The target was a GIY-YIG nuclease family protein from Hyphomicrobiales, possibly a single domain of it.

Target sequence: MRAFFVYILASHKNGTLYTGVTSDLRRRAFEHREGLSDFTNRHQVKRLVFMEEHATAASAIKREKAIKSWPRQWKIALIEKENPEWFDLYRQLNR

Starting nanobody, numbered sequentially: EVQLVESGGGVVQPGGSLRLSCVASRITFPPPLMAWYRQTPGNQRDWLATIYIRGTTNYADSVKGRFTVSRDNAKNTVYLQMNSLRPEDTALYYCRDPLNDYWGQGTLVTVSS

Structure prediction before any mutation:
């Protein structure tokens, strides 16, 4: 059994945002950090600033699509609810 | 690596309450999120609730309004307050650090008359 995550990467505080979904957030965040994704590497969008656990893939995919369609202000509000300083949460995954 | 230990399970009658605890040890920093799951024999572990470091919570529909998750970051402890318990809540209850895929050993909750 596995958890699903909707996540948001940022280039820096108030920077470029990327929304994704994964069943393995630690590995996916590592892959983005190491430049293994064309989009996030080209735009230096590597800081993990938001994560949200979902019980099913369907729920996570629906949420990801919704967030992608949101005005930027709503995405910022979502991030800042738990991470007002846009800390890179990757460091908290396993040190 | 993180070590998670649940406690507080037991036998209660329908309508009763229990409070479960999950203590995280061998950590440098409080986990950004912690979750509760439960499992009945022959079934997958079902997600129940998640709590984030600043206190935001999410609940599965099956327990919303009856269960409350909370955390004490100073004690590295997460709690699950279970009210209005029903026989179908009988299960092994686990806490989990979903980002690092660490699980506790589970604590048994039995709801029967």

All structures and binding effects described here were inferred by computation, not observed experimentally.

G55K+R96K underperformed the starting design in silico. In the binder's CDR2, the Gly55 backbone had hydrogen-bonded to target Glu82, while Arg96 in CDR3 had only grazed the target. The variant could not be placed reliably. Glycine allows backbone angles that lysine disfavors, but either replacement could have been responsible.

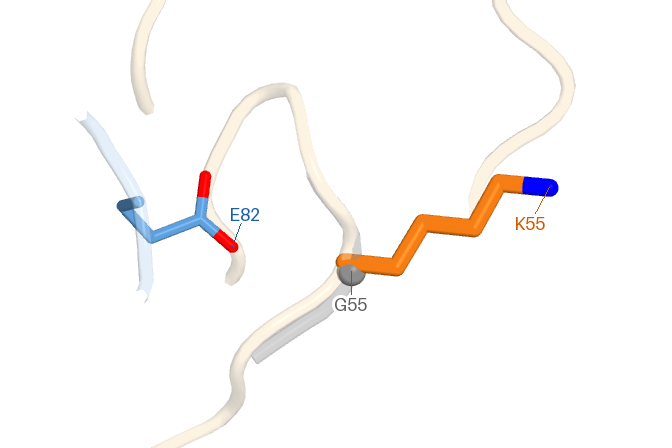
G55K beside target Glu82, with the old side chain in gray, the new one in orange and target residues in blue. These views use one predicted model apiece and draw its polar contacts as dashes; the text counts only contacts that most of the models share.

Y52E+R96N was expected to reduce affinity, and its binding mode was uncertain. Tyr52 in CDR2 had rested against target Glu82 and hydrogen-bonded to the backbone of target Glu53. A glutamate between these acids may have been repelled, although the Arg96 replacement was not tested separately.

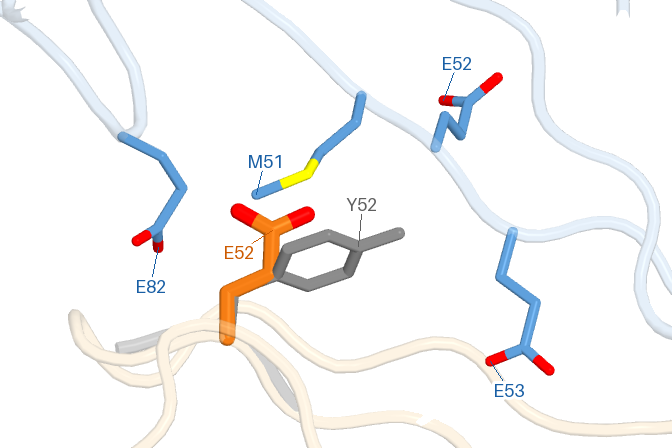
Y52E, overlaid on the earlier pose, with target Met51, Glu52, Glu53 and Glu82.

I53L outperformed the starting design in silico and became the current lead. This CDR2 side chain lightly touched target Glu82 before, and both Glu82 and Gln92 afterward. Elsewhere, binder Arg96 gained a hydrogen bond to the target Met1 backbone and binder Asn100 gained one to target Arg26, while binder Pro98 left target Phe5. The benefit may therefore have come from a small repositioning.

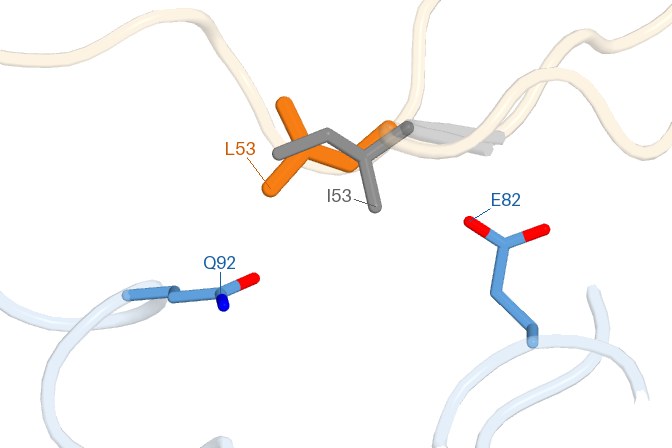
I53L with target Glu82 and Gln92.

P32L+G55L greatly underperformed the current lead in silico. Pro32 in CDR1 had packed against target Met51 and Gln92, and binder Gly55 had lain at the edge of target Glu82. No dependable complex emerged. This second setback involving Gly55 hinted at a need for glycine, without isolating it.

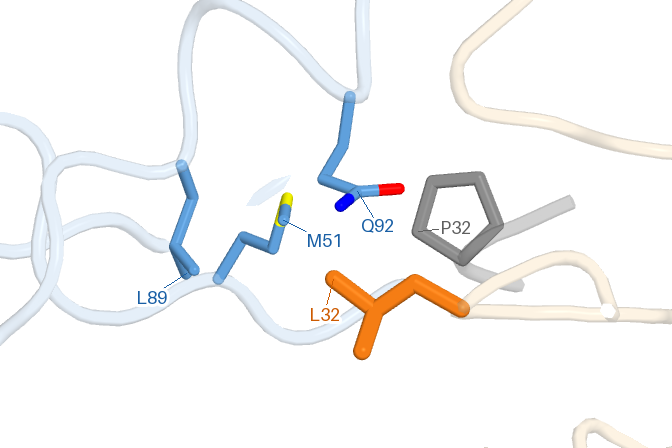
P32L with target Met51, Leu89 and Gln92.

P98V+L99Y was expected to reduce affinity sharply and left the docking unresolved. In CDR3, Pro98 had rested on target Glu53, and Leu99 had occupied a hydrophobic patch of target Phe5, Leu25, Met51 and Leu93. Tyrosine may have been too bulky there, or valine may have reshaped the loop.

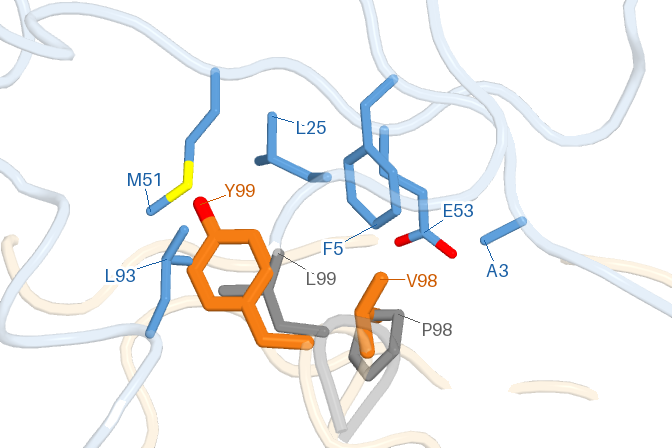
P98V+L99Y, overlaid on the earlier pose, with target Phe5, Leu25, Met51, Glu53 and Leu93.

P32A+P98R underperformed in silico by a wide margin, again without a credible binding mode. It removed binder prolines that had contacted target Met51, Gln92 and Glu53. Loss of rigidity in two loops may have outweighed any attraction between the new arginine and target Glu53.

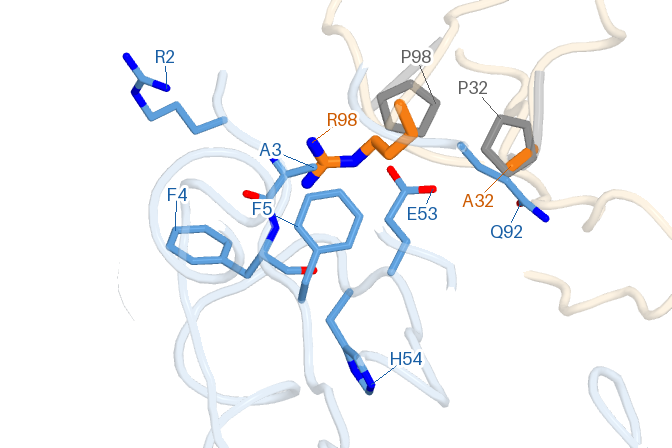
P32A+P98R, overlaid on the earlier pose, with target Phe5, Glu53 and Gln92.

P32F+D101E was expected to enhance affinity greatly and became the current lead. Binder Phe32 kept proline's contacts with target Met51 and Gln92, extended to Glu82 and Leu89, and formed a backbone hydrogen bond to Gln92. Binder Phe29 also reached target Gln92, and the backbones of binder Gly55 and Leu99 bonded to target Glu82 and Arg26, respectively, though the Arg96 bond was lost. CDR3 position 101 made no stable contact with either side chain, so the aromatic ring seemed the likelier contributor.

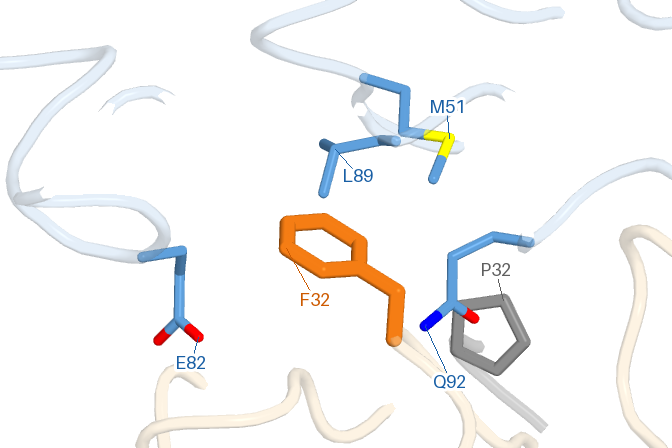
P32F with target Met51, Glu82, Leu89 and Gln92.

P98Q+N100R markedly underperformed the new lead in silico. Binder Gln98 added a hydrogen bond to target Glu53. Binder Asn100 had only brushed target Arg26 and Leu93, whereas Arg100 bonded to Arg26 through its backbone and packed against target Gln92. These added contacts did not explain the decline.

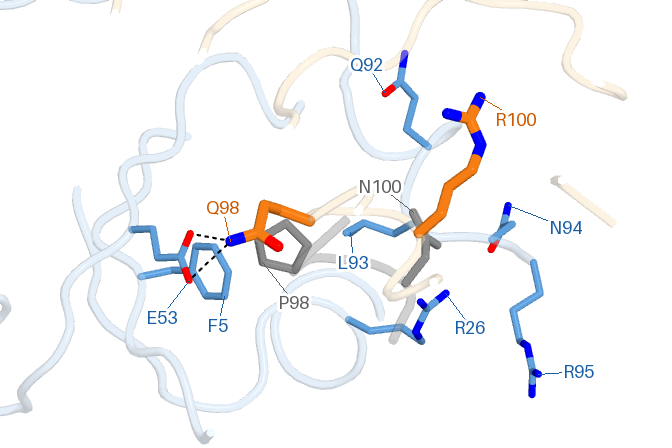
P98Q+N100R with target Arg26, Glu53, Gln92 and Leu93.

With F32I+N100R, a large reduction in affinity was expected. Binder Ile32 retained target Leu89 and Gln92 but lost Met51, Glu82 and the backbone bond, suggesting that it could not span the same surface as a ring. Binder Arg100 bonded to the target Leu93 backbone, but its positive charge near target Arg26 may also have been costly.

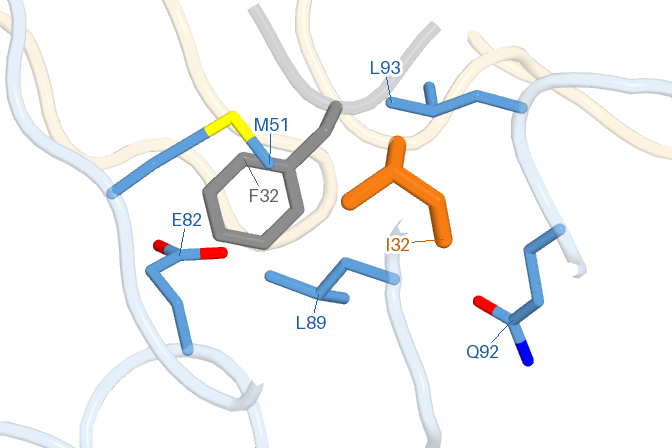
F32I with target Met51, Glu82, Leu89 and Gln92.

I27D+P30W fell far short of the current lead in silico. In CDR1, Ile27 had packed against target Arg95, and the Pro30 backbone had bonded to target Gln92 and Arg95. Asp27 made no lasting contact and Trp30 only skimmed Gln92, implying a looser hold on the target's C-terminal tail.

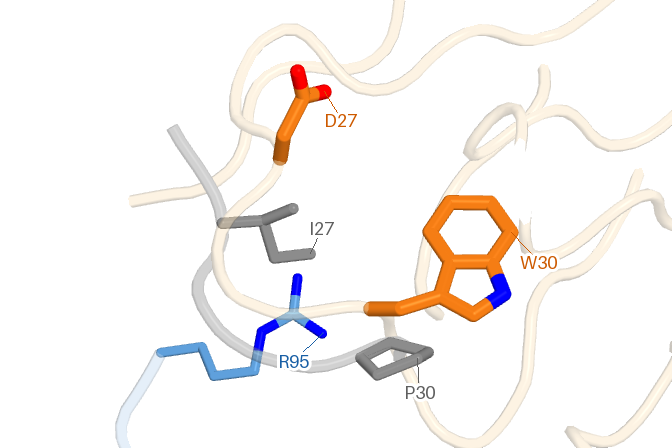
I27D+P30W with target Arg95.

Y52F+R54Y was expected to reduce affinity substantially. Lacking the hydroxyl, binder Phe52 lost the hydrogen bond to the target Glu53 backbone, along with packing on target Glu52. Binder Tyr54 kept arginine's contacts with target Glu82 but not Pro84, and removed a positive charge from this acidic neighborhood. Either loss could have mattered.

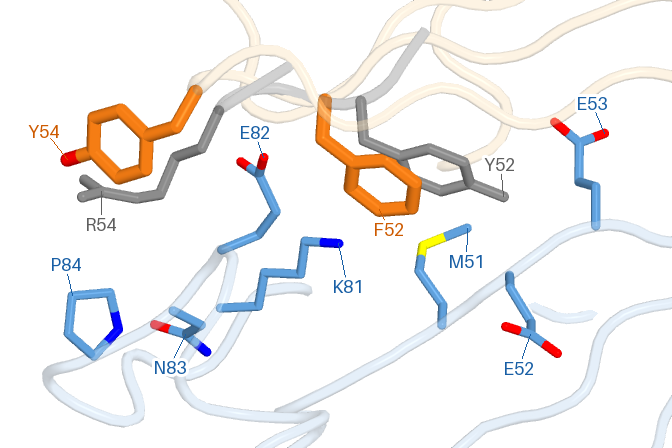
Y52F+R54Y with target Glu52, Glu53, Glu82 and Pro84.

F29Y+L33R underperformed in silico. Phe29 in CDR1 had lain against target Arg91, Gln92 and Arg95, with a backbone bond to Arg95, whereas Tyr29 merely grazed Leu93 and Asn94. Binder Leu33 had made little contact, and Arg33 reached target Met51 and the Leu89 backbone. Those gains apparently did not offset the weaker packing on the tail.

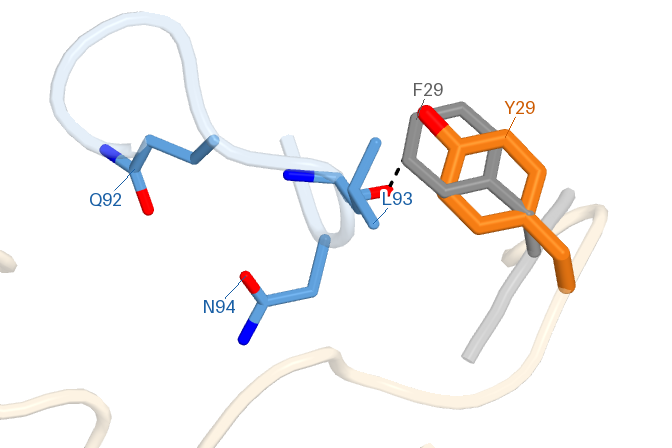
F29Y, with the earlier binder overlaid on the new pose, beside target Gln92, Leu93 and Asn94.

For T28E+R54S, the expectation was reduced affinity. Binder position 28, previously unengaged, gained a backbone bond to target Asn94. Binder Ser54 hydrogen-bonded to target Glu82 but lost arginine's packing on Glu82 and Pro84. The backbone bonds from binder positions 53, 54 and 55 to Glu82 also disappeared, suggesting that the long arginine had helped seat CDR2.

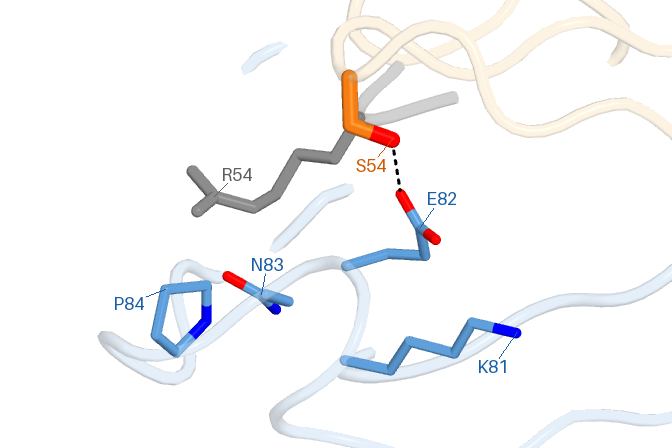
R54S with target Lys81, Glu82 and Pro84.

P98Q alone strongly underperformed the current lead in silico. Binder Gln98 exchanged proline's packing on target Glu53 for a hydrogen bond. In these surroundings, that bond evidently did not compensate, perhaps because proline had also steadied CDR3.

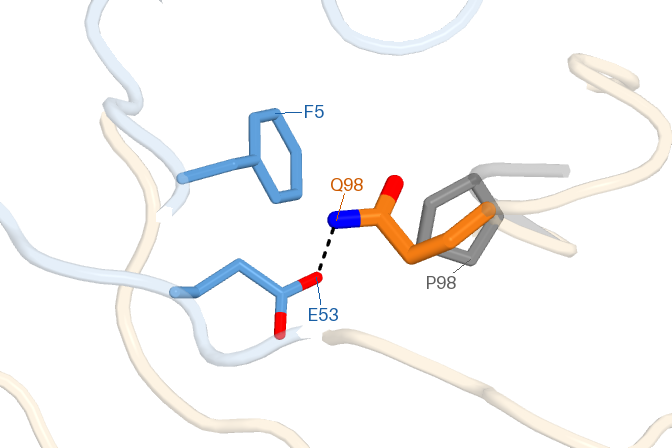
P98Q, with the earlier binder overlaid on the new pose, beside target Phe5 and Glu53.

F29E+T56Y was expected to reduce affinity. Binder Glu29 traded aromatic packing on the tail for a salt bridge with target Arg91 and a hydrogen bond to target Gln92. In CDR2, Tyr56 still packed against target Lys81 and Glu82 but lacked threonine's side-chain bond to Glu82, and binder Thr50 lost its bond to target Glu53. An exposed salt bridge was probably poor compensation.

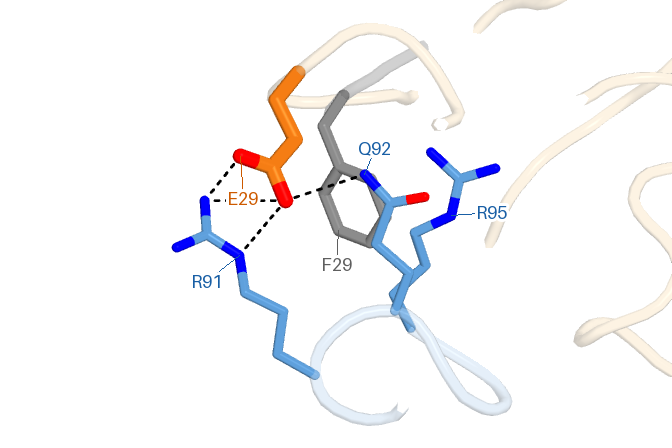
F29E with target Arg91, Gln92 and Arg95.

R54N+L99P underperformed severely in silico and could not be docked with confidence. It shortened binder Arg54, which had covered target Glu82 and Pro84, and removed binder Leu99 from target Phe5, Met51 and Leu93. Proline would offer less hydrophobic reach and constrain the backbone that had bonded to target Arg26.

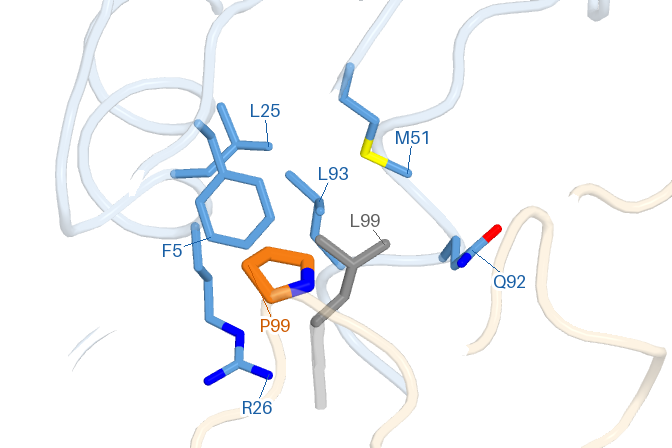
L99P with target Phe5, Arg26, Met51 and Leu93.

F32Q was expected to reduce affinity. Binder Gln32 touched target Met51 and hydrogen-bonded to target Gln92, but no longer packed against Glu82, Leu89 or Gln92. This single replacement supported the value of a broad nonpolar ring at that position.

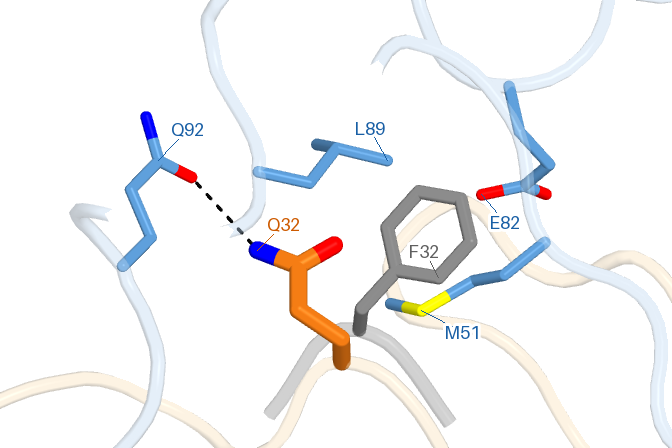
F32Q with target Met51, Glu82, Leu89 and Gln92.

Y102T underperformed considerably in silico, although neither side chain at this CDR3 position steadily touched the target. The backbone bond to target Arg26 moved from binder Leu99 to Asn100, and binder Glu101 approached the like-charged target Asp24. Tyrosine may thus have supported the loop's conformation.

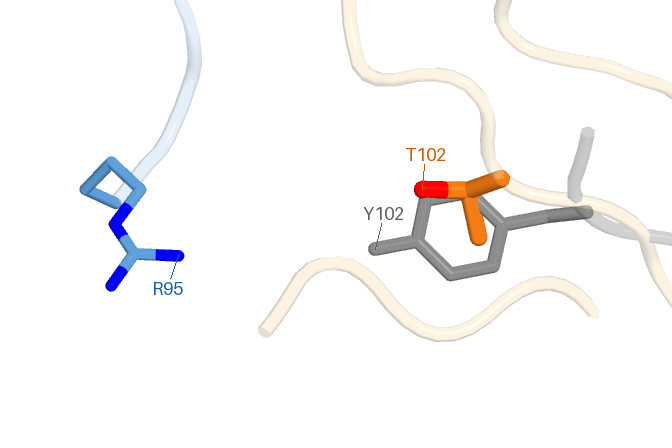
Y102T with target Arg95.

L33S+P98Q outperformed the current lead in silico and replaced it. Binder Leu33 had only skimmed target Phe5 and Glu53, whereas Ser33 packed against Met51 and hydrogen-bonded to Glu53. Binder Gln98 also bonded to target Glu53 and packed against Phe5. Binder Tyr52 gained a bond to that glutamate, while binder Tyr37 lost its own. Because P98Q alone had been strongly unfavorable, the smaller serine probably made room for glutamine in this polar network. L33S was not tested alone.

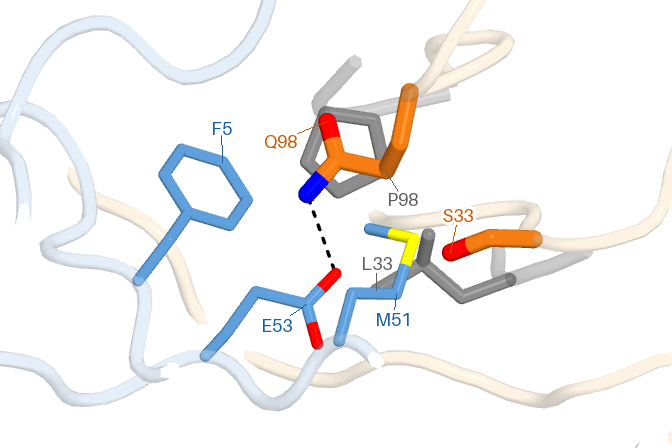
L33S+P98Q with target Phe5, Met51 and Glu53.

The best design overall carried P32F, L33S, I53L, P98Q and D101E. It far outperformed the starting design in silico, and its interface was predicted with confidence.

Final sequence: EVQLVESGGGVVQPGGSLRLSCVASRITFPPFSMAWYRQTPGNQRDWLATIYLRGTTNYADSVKGRFTVSRDNAKNTVYLQMNSLRPEDTALYYCRDQLNEYWGQGTLVTVSS

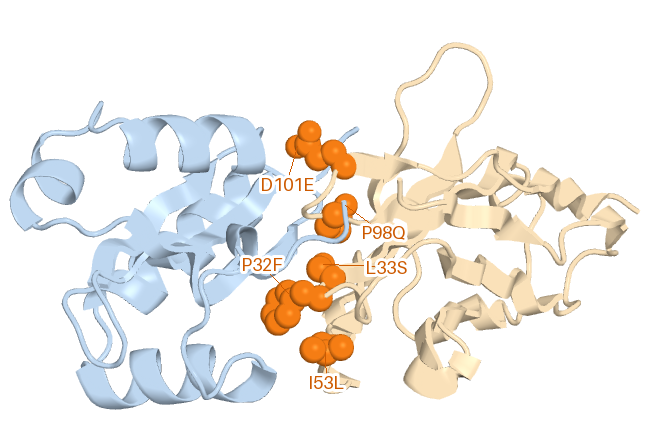
The final complex, with the target in pale blue, the binder in pale orange and side chains that differ from the start as orange spheres.

Overall, the predictions favored nonpolar coverage of the surface around target Met51, Leu89 and Leu93, provided by an aromatic ring at binder position 32 and leucine at 99. Binder Phe29, with Ile27 beside it, held the target's tail. Target Glu53 favored neutral hydrogen-bond donors, namely binder Ser33, Thr50, Tyr52 and Gln98, with glutamine helpful only alongside the serine. Target Glu82 was best met by the backbone of the CDR2 stretch Leu53, Arg54, Gly55 and Thr56, aided by the long arginine and the threonine hydroxyl.

The predictions disfavored a polar residue at binder position 32 and the loss of Tyr102, despite its lack of direct contact. Less certainly, because they were tested in pairs, they also disfavored replacing Phe29, Tyr52, Arg54, Gly55, Arg96 or Leu99, and placing arginine at 100. New hydrogen bonds or salt bridges generally did not improve predicted affinity when they came at the cost of packing.